Side-chain chemistry of a minibinder against acylphosphatase

A binder at this site on acylphosphatase had to meet several kinds of chemistry at once: a glycine-rich loop leading into a helix, aromatic and aliphatic side chains along that helix, and a C-terminal tail mixing acidic and hydrophobic residues. Covering polar groups costs them their contact with water, so a partner must offer something in return while also fitting the nonpolar surface.

The target sequence was: MEKQCSKFIVSGHVQGVGFCYHTSHQGLKLGLTGYAKNLNNGDVEVVACGTPERLEELYLWLQEGPKTASVRQVRRLSSELEHDYQGFEIL

The starting minibinder, 70 residues long, was: GFSEKEKKEILEEIREIAKETVKLYPNYSFEDQLRFLIRAVINVFGFQLPPSLLQEFINKLDEILKEVRQ

Predicted structure:
Amino acid sequence: MEKQCSKFIVSGHVQGVGFCYHTSHQGLKLGLTGYAKNLNNGDVEVVACGTPERLEELYLWLQEGPKTASVRQVRRLSSELEHDYQGFEIL
Amino acid sequence: GFSEKEKKEILEEIREIAKETVKLYPNYSFEDQLRFLIRAVINVFGFQLPPSLLQEFINKLDEILKEVRQ
């Protein structure tokens, strides 16, 4: 299994409700590294790196998110980022 | 405004976030855990609280983190 990175763009009521915090928690529990970042347009950008299986698990979790959020859509973008993130940061 | 009961409930949520921060990053320095905790609190409460009240909670985070690390 090869390490890869994926970018997810999450839209909905997802800012100011702890989405980035809970995403970082979920990512670390899955053994992923990366970040969750609020975008100026109201979306959240999530970059995660790990095995394809763990990335798929995060992708499925993002469809619902934490109970405090209302996720409308998760767009998954293929990513060729080869970055060494040290944890799962909130930006 | 926020009542004293509401402030206590927020403080308890913050303590839980601090406990999770220590659990998620057990090898981080105190300063790195505190930086994460500050960002987490802003992410959870930053749109819910007036800036001055948010800052009150942020000013307590170092002591809260010390408590939960022990």

All structures and outcomes here were computed, and no affinity was measured. Each round made a swap in the running best, initially the starting design, and was judged against it.

Round 1 tried V44Y, and predicted affinity decreased, so valine stayed. In the binder's second helix, V44 had rested against target G18 and Y21. The tyrosine variant could not be placed with confidence, leaving its contacts unknown. A large ring was probably hard to accommodate where a compact side chain had approached the target backbone.

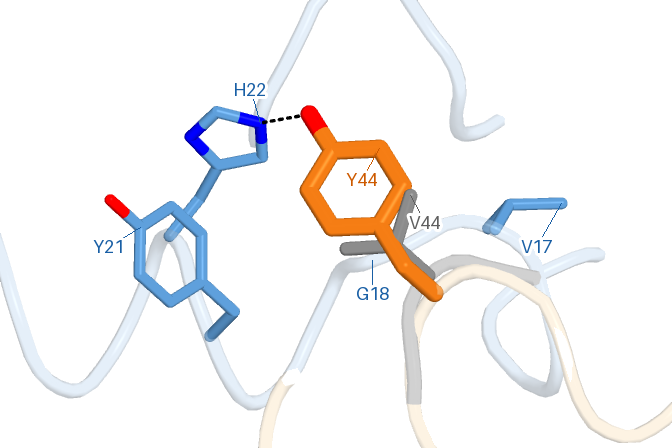
V44Y near target V17, G18, Y21 and H22, with the old side chain in gray, the new one in orange and target residues in blue. Here and below, any dashes link polar atoms that lie close in one sampled model; only those that persist from model to model count as bonds in the text.

In round 2, A40R brought a large decrease in predicted affinity and was dropped. Binder A40, a turn earlier in the same helix, had lain against target Y21, and with arginine no reliable binding arrangement emerged. Alanine's side chain is only a methyl group, so its contact suggested a close approach with little room for a long, charged residue.

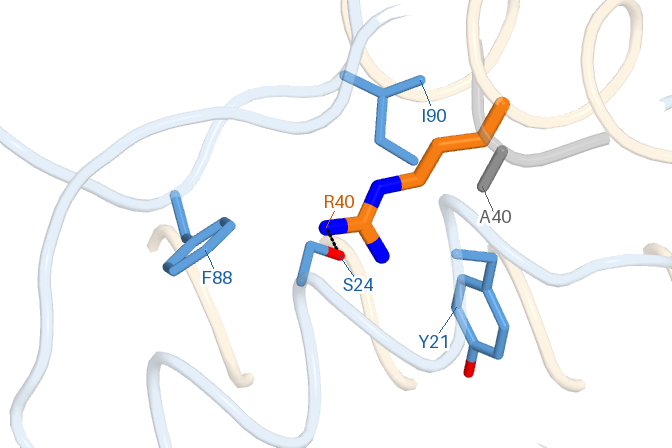
A40R shown with target Y21, S24, F88 and I90.

Round 3, R39M, left predicted affinity about the same, and arginine was retained. From the second helix, binder R39 had both leaned on target I90 and hydrogen-bonded to its backbone. Methionine kept only the packing. The hydrogen bond apparently added little net benefit, as can happen when water competes for the same groups.

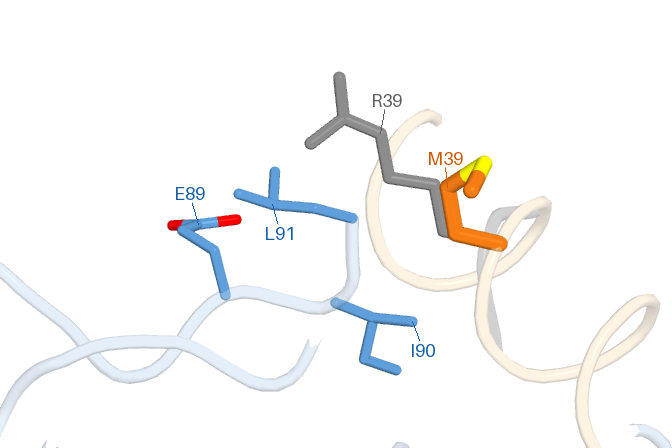
R39M beside target E89, I90 and L91.

With A40F in round 4, predicted affinity decreased sharply, and the running best was unchanged. Alanine's contact with target Y21 gave way to a complex too uncertain to interpret. Phenylalanine is nonpolar and could in principle stack on tyrosine, yet it fared like arginine. Their shared bulk was therefore a likelier cause than charge.

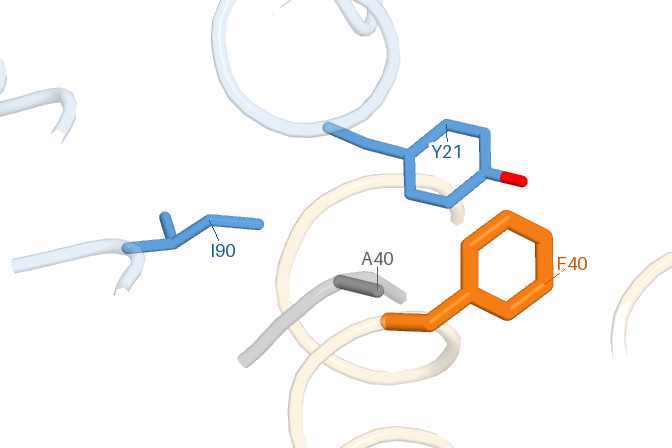
A40F next to target Y21 and I90.

Round 5 introduced I17R, which greatly decreased predicted affinity and was set aside. Binder I17 had reached from the first helix to target Y21, joining binder A40 and V44 around that ring. The arginine variant had no dependable docked structure. Placing a charge in this hydrophobic cluster plausibly disrupted it.

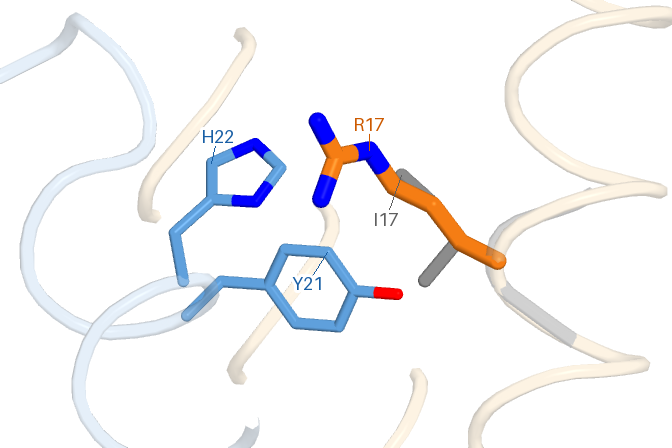
I17R, laid onto the earlier design's pose, with target Y21 and H22.

Round 6 made the swap N43D. Predicted affinity increased greatly, and this variant became the running best. In the second helix, binder N43 had packed against target G18 and C20, hydrogen-bonded to the backbone of target F19, C20 and Y21, and formed a backbone-to-backbone hydrogen bond with G18. Aspartate preserved all of this and added a backbone-to-backbone bond with target V17.

Asparagine and aspartate are nearly identical in shape, which pointed to charge as the explanation. Where the target loop entered its helix, backbone NH groups were available as donors, and the beginning of a helix carries a partial positive charge. A carboxylate probably suited that setting much better than a neutral amide did.

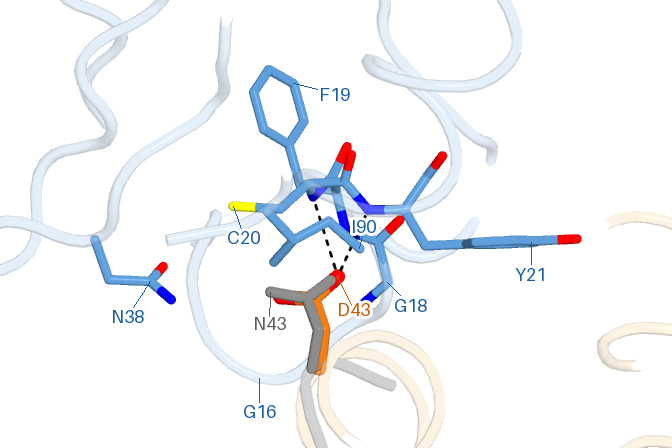
N43D among target G16, G18, F19, C20, Y21, N38 and I90.

Y28K, in round 7, made no appreciable difference to predicted affinity and was not adopted. Binder Y28, in the loop following the first helix, had hydrogen-bonded to target E89, and lysine formed a salt bridge with it instead. The added attraction may have been offset by the cost of drawing a flexible, charged side chain away from water.

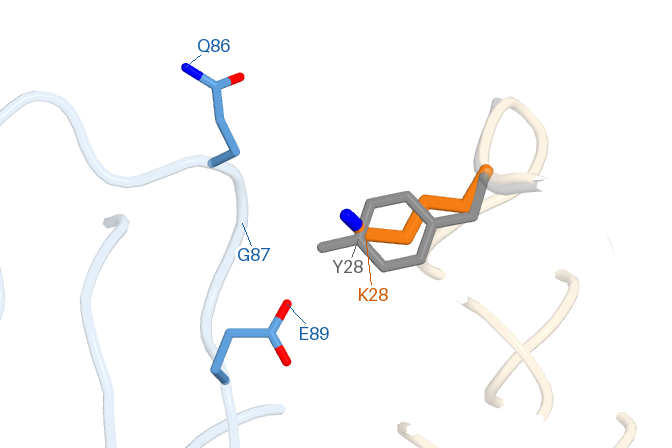
Y28K with target Q86, G87 and E89.

Round 8 tested Y25F, and predicted affinity held steady, so tyrosine remained. This binder loop residue had touched target L28 and G87 and hydrogen-bonded to the backbone of target F88. Phenylalanine, lacking the hydroxyl, lost the bond but kept the packing, while binder E20 gained packing against target H25. The ring seemed to matter more than its hydroxyl.

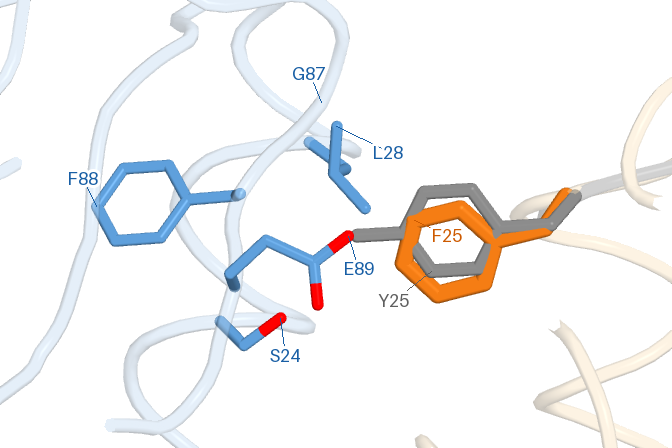
Y25F alongside target S24, L28, G87, F88 and E89.

In round 9, D43H caused a steep decrease in predicted affinity, and aspartate stayed. Binder D43 had engaged the target backbone from V17 through Y21, whereas the histidine variant could not be positioned reliably. Histidine is bulkier and lacks the negative charge, and either difference could have been responsible.

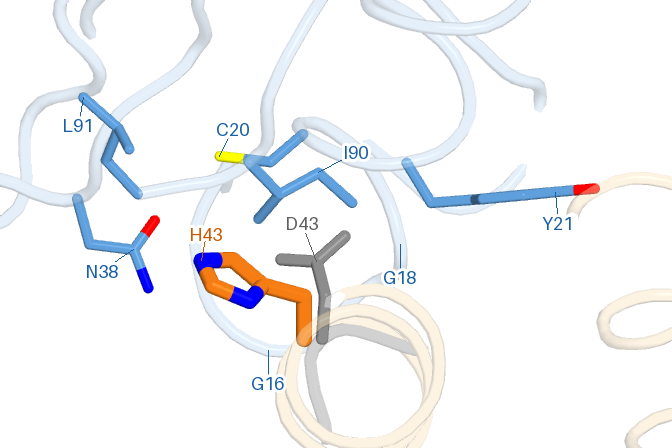
D43H with target G16, G18, C20, Y21, N38, I90 and L91.

Round 10, L24M, increased predicted affinity and was carried forward with D43. In the first helix, binder L24 had contacted target H25 and L28. Methionine held those contacts and also reached target S24. Its longer, unbranched side chain probably followed the surface of the target helix more closely than leucine's forked end could.

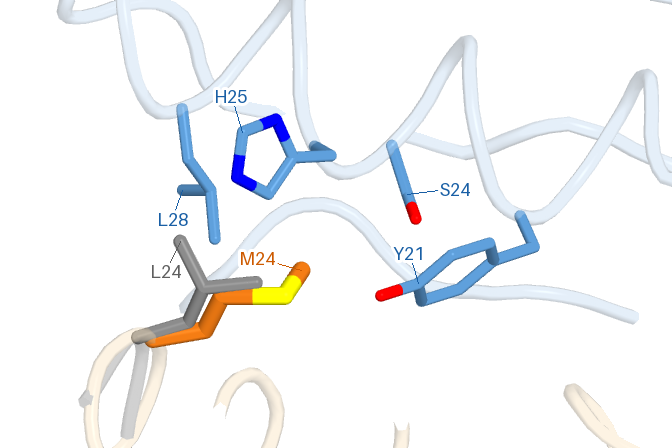
L24M facing target Y21, S24, H25 and L28.

Round 11 tried F36Q, and predicted affinity increased, giving a new running best. Binder F36, in the second helix, had sat against target Y21, S24 and I90. Glutamine exchanged that packing for contact with target E89 and hydrogen bonds to both E89 and the backbone of I90. Packing also appeared elsewhere, between binder Y25 and target F88, binder Y28 and target E89, and binder R39 and target L91. An amide can donate hydrogen bonds to carboxylates and backbone carbonyls, and here it appeared to help the target's tail settle against the binder.

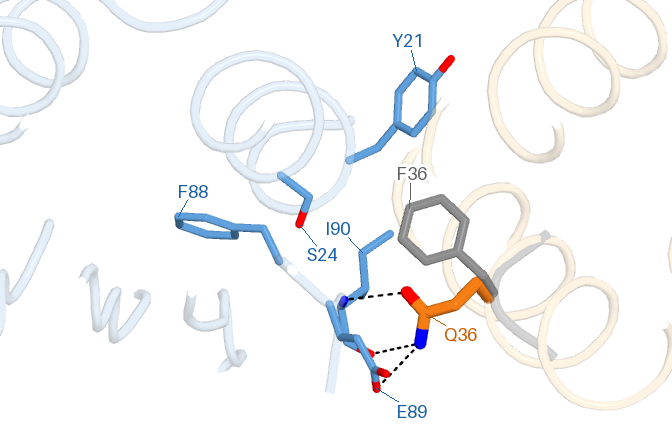
F36Q amid target Y21, S24, F88, E89 and I90.

M24L, in round 12, decreased predicted affinity by a large margin, so methionine was kept. Leucine still met target H25 and L28 but lost target S24, and a new hydrogen bond between binder D43 and target N38 did not compensate. This supported the inference that methionine's reach mattered. The loss exceeded the gain in round 10, perhaps because binder Q36 was now present, although the contacts did not explain the difference in size.

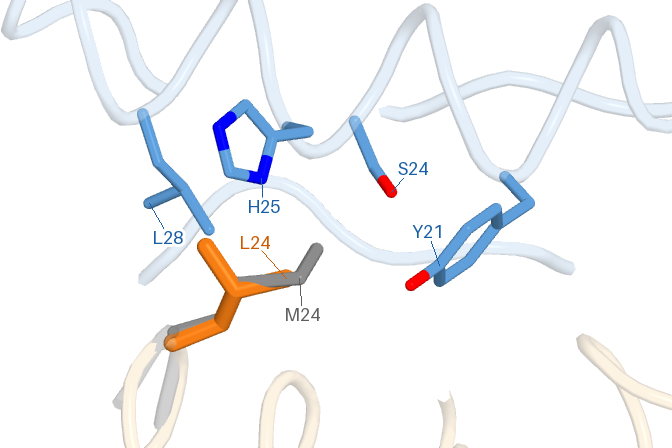
M24L shown with target Y21, S24, H25 and L28.

After D32R in round 13, predicted affinity was essentially unchanged, and the swap was left out. Binder D32, in the second helix, had made no lasting contact with the target, while arginine formed a salt bridge with target E89. As in round 7, pairing a positive charge with this glutamate brought no evident benefit, possibly because binder Y28 and Q36 already served as its partners.

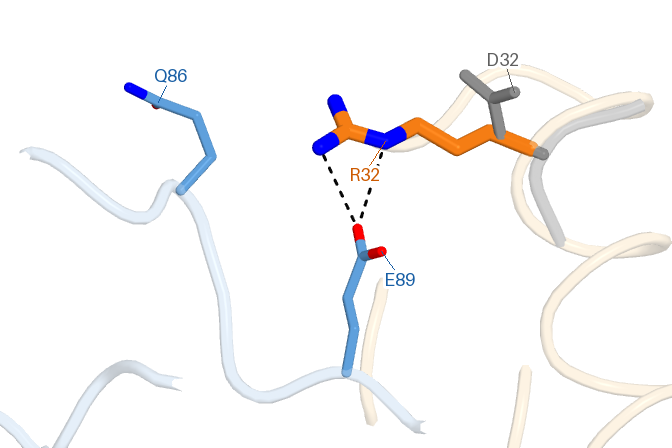
D32R near target Q86 and E89.

Round 14 introduced I17M, which left predicted affinity level, and isoleucine stayed in the running best. Both side chains rested on target Y21. Taken with the arginine result, this suggested that binder position 17 needed hydrophobic character but allowed some freedom of shape.

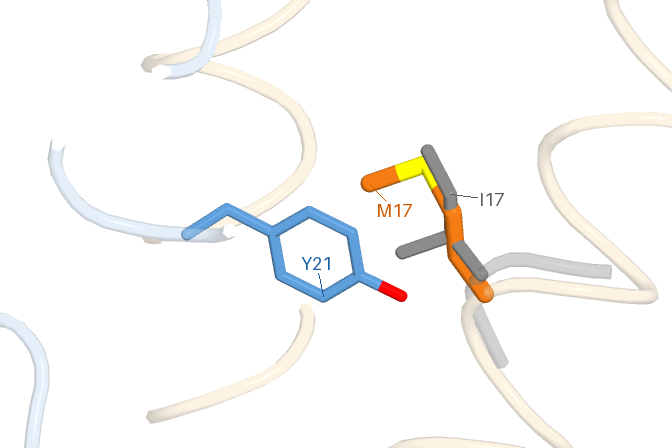
I17M beside target Y21.

In round 15, Q36V strongly decreased predicted affinity and was rejected. Glutamine's hydrogen bonds to target E89 and I90 disappeared, and valine only grazed E89. Binder E20 also lost its hydrogen bond to target H25, binder M24 its contact with target S24, and binder R39 its contact with target L91. A salt bridge gained between binder R35 and target E89 did not offset these losses. Valine seemed to offer neither glutamine's polar bonds nor phenylalanine's broad packing surface.

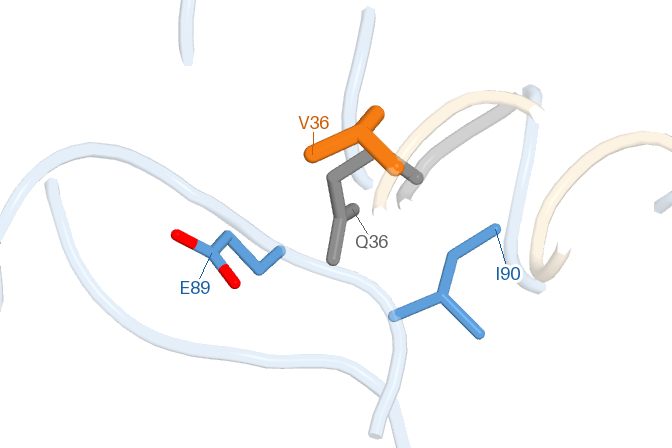
Q36V next to target E89 and I90.

Round 16 tested D43G, and predicted affinity decreased, leaving aspartate in place. Glycine maintained the backbone-to-backbone hydrogen bonds with target V17 and G18, but lost the packing on G18 and C20 and the bonds to the backbone of target F19, C20 and Y21. The penalty was milder than histidine's, though in a different background, hinting that an empty space was tolerated better than an ill-fitting ring.

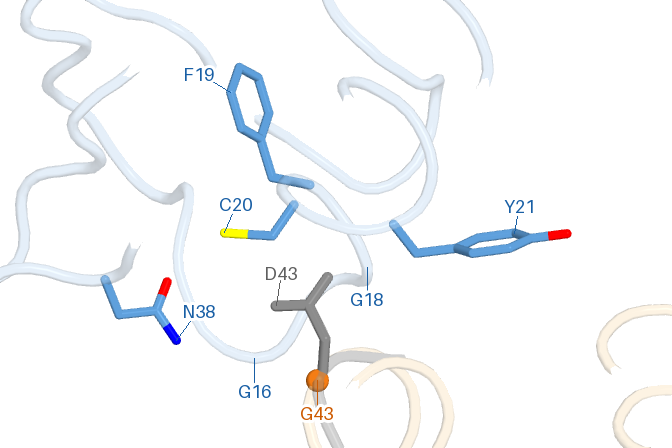
D43G with target G16, G18, F19, C20, Y21 and N38.

The best design overall was N43D+L24M+F36Q, with a confidently modelled interface and a large increase in predicted affinity over the start. Its sequence was: GFSEKEKKEILEEIREIAKETVKMYPNYSFEDQLRQLIRAVIDVFGFQLPPSLLQEFINKLDEILKEVRQ

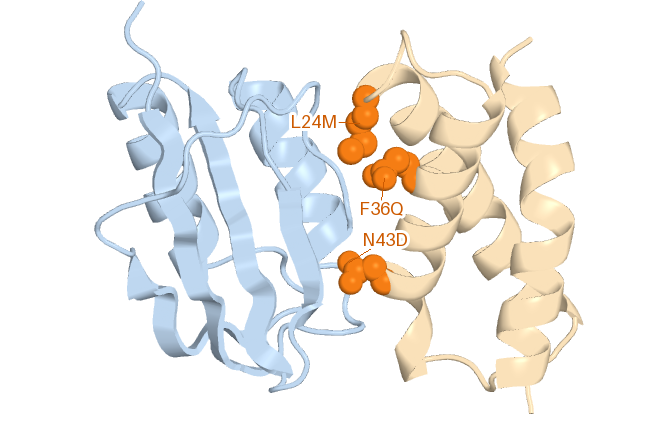
The whole final complex, with the target in pale blue, the binder in pale orange and the side chains that differ from the start as orange spheres.

Above all, the predictions favored a small, negatively charged side chain at binder position 43, where aspartate met the backbone at the start of the target helix. Around target Y21 they favored a close hydrophobic fit, with isoleucine or methionine at binder position 17, alanine at 40 and valine at 44. Methionine was preferred at binder position 24, spanning target S24, H25 and L28, and glutamine at binder position 36, hydrogen-bonding to the target's tail. Binder E20 and F47 also contacted the target, at H25 and at Q15 and G16 respectively, but were never varied.

Binder positions 25, 28 and 39 each tolerated a replacement that preserved contact, and extra salt bridges to target E89 earned no predicted gain. The changes the predictions argued against were added bulk at binder position 40 or 44, arginine at 17, leucine in place of methionine at 24, a short nonpolar side chain at 36, and loss of the carboxylate at 43.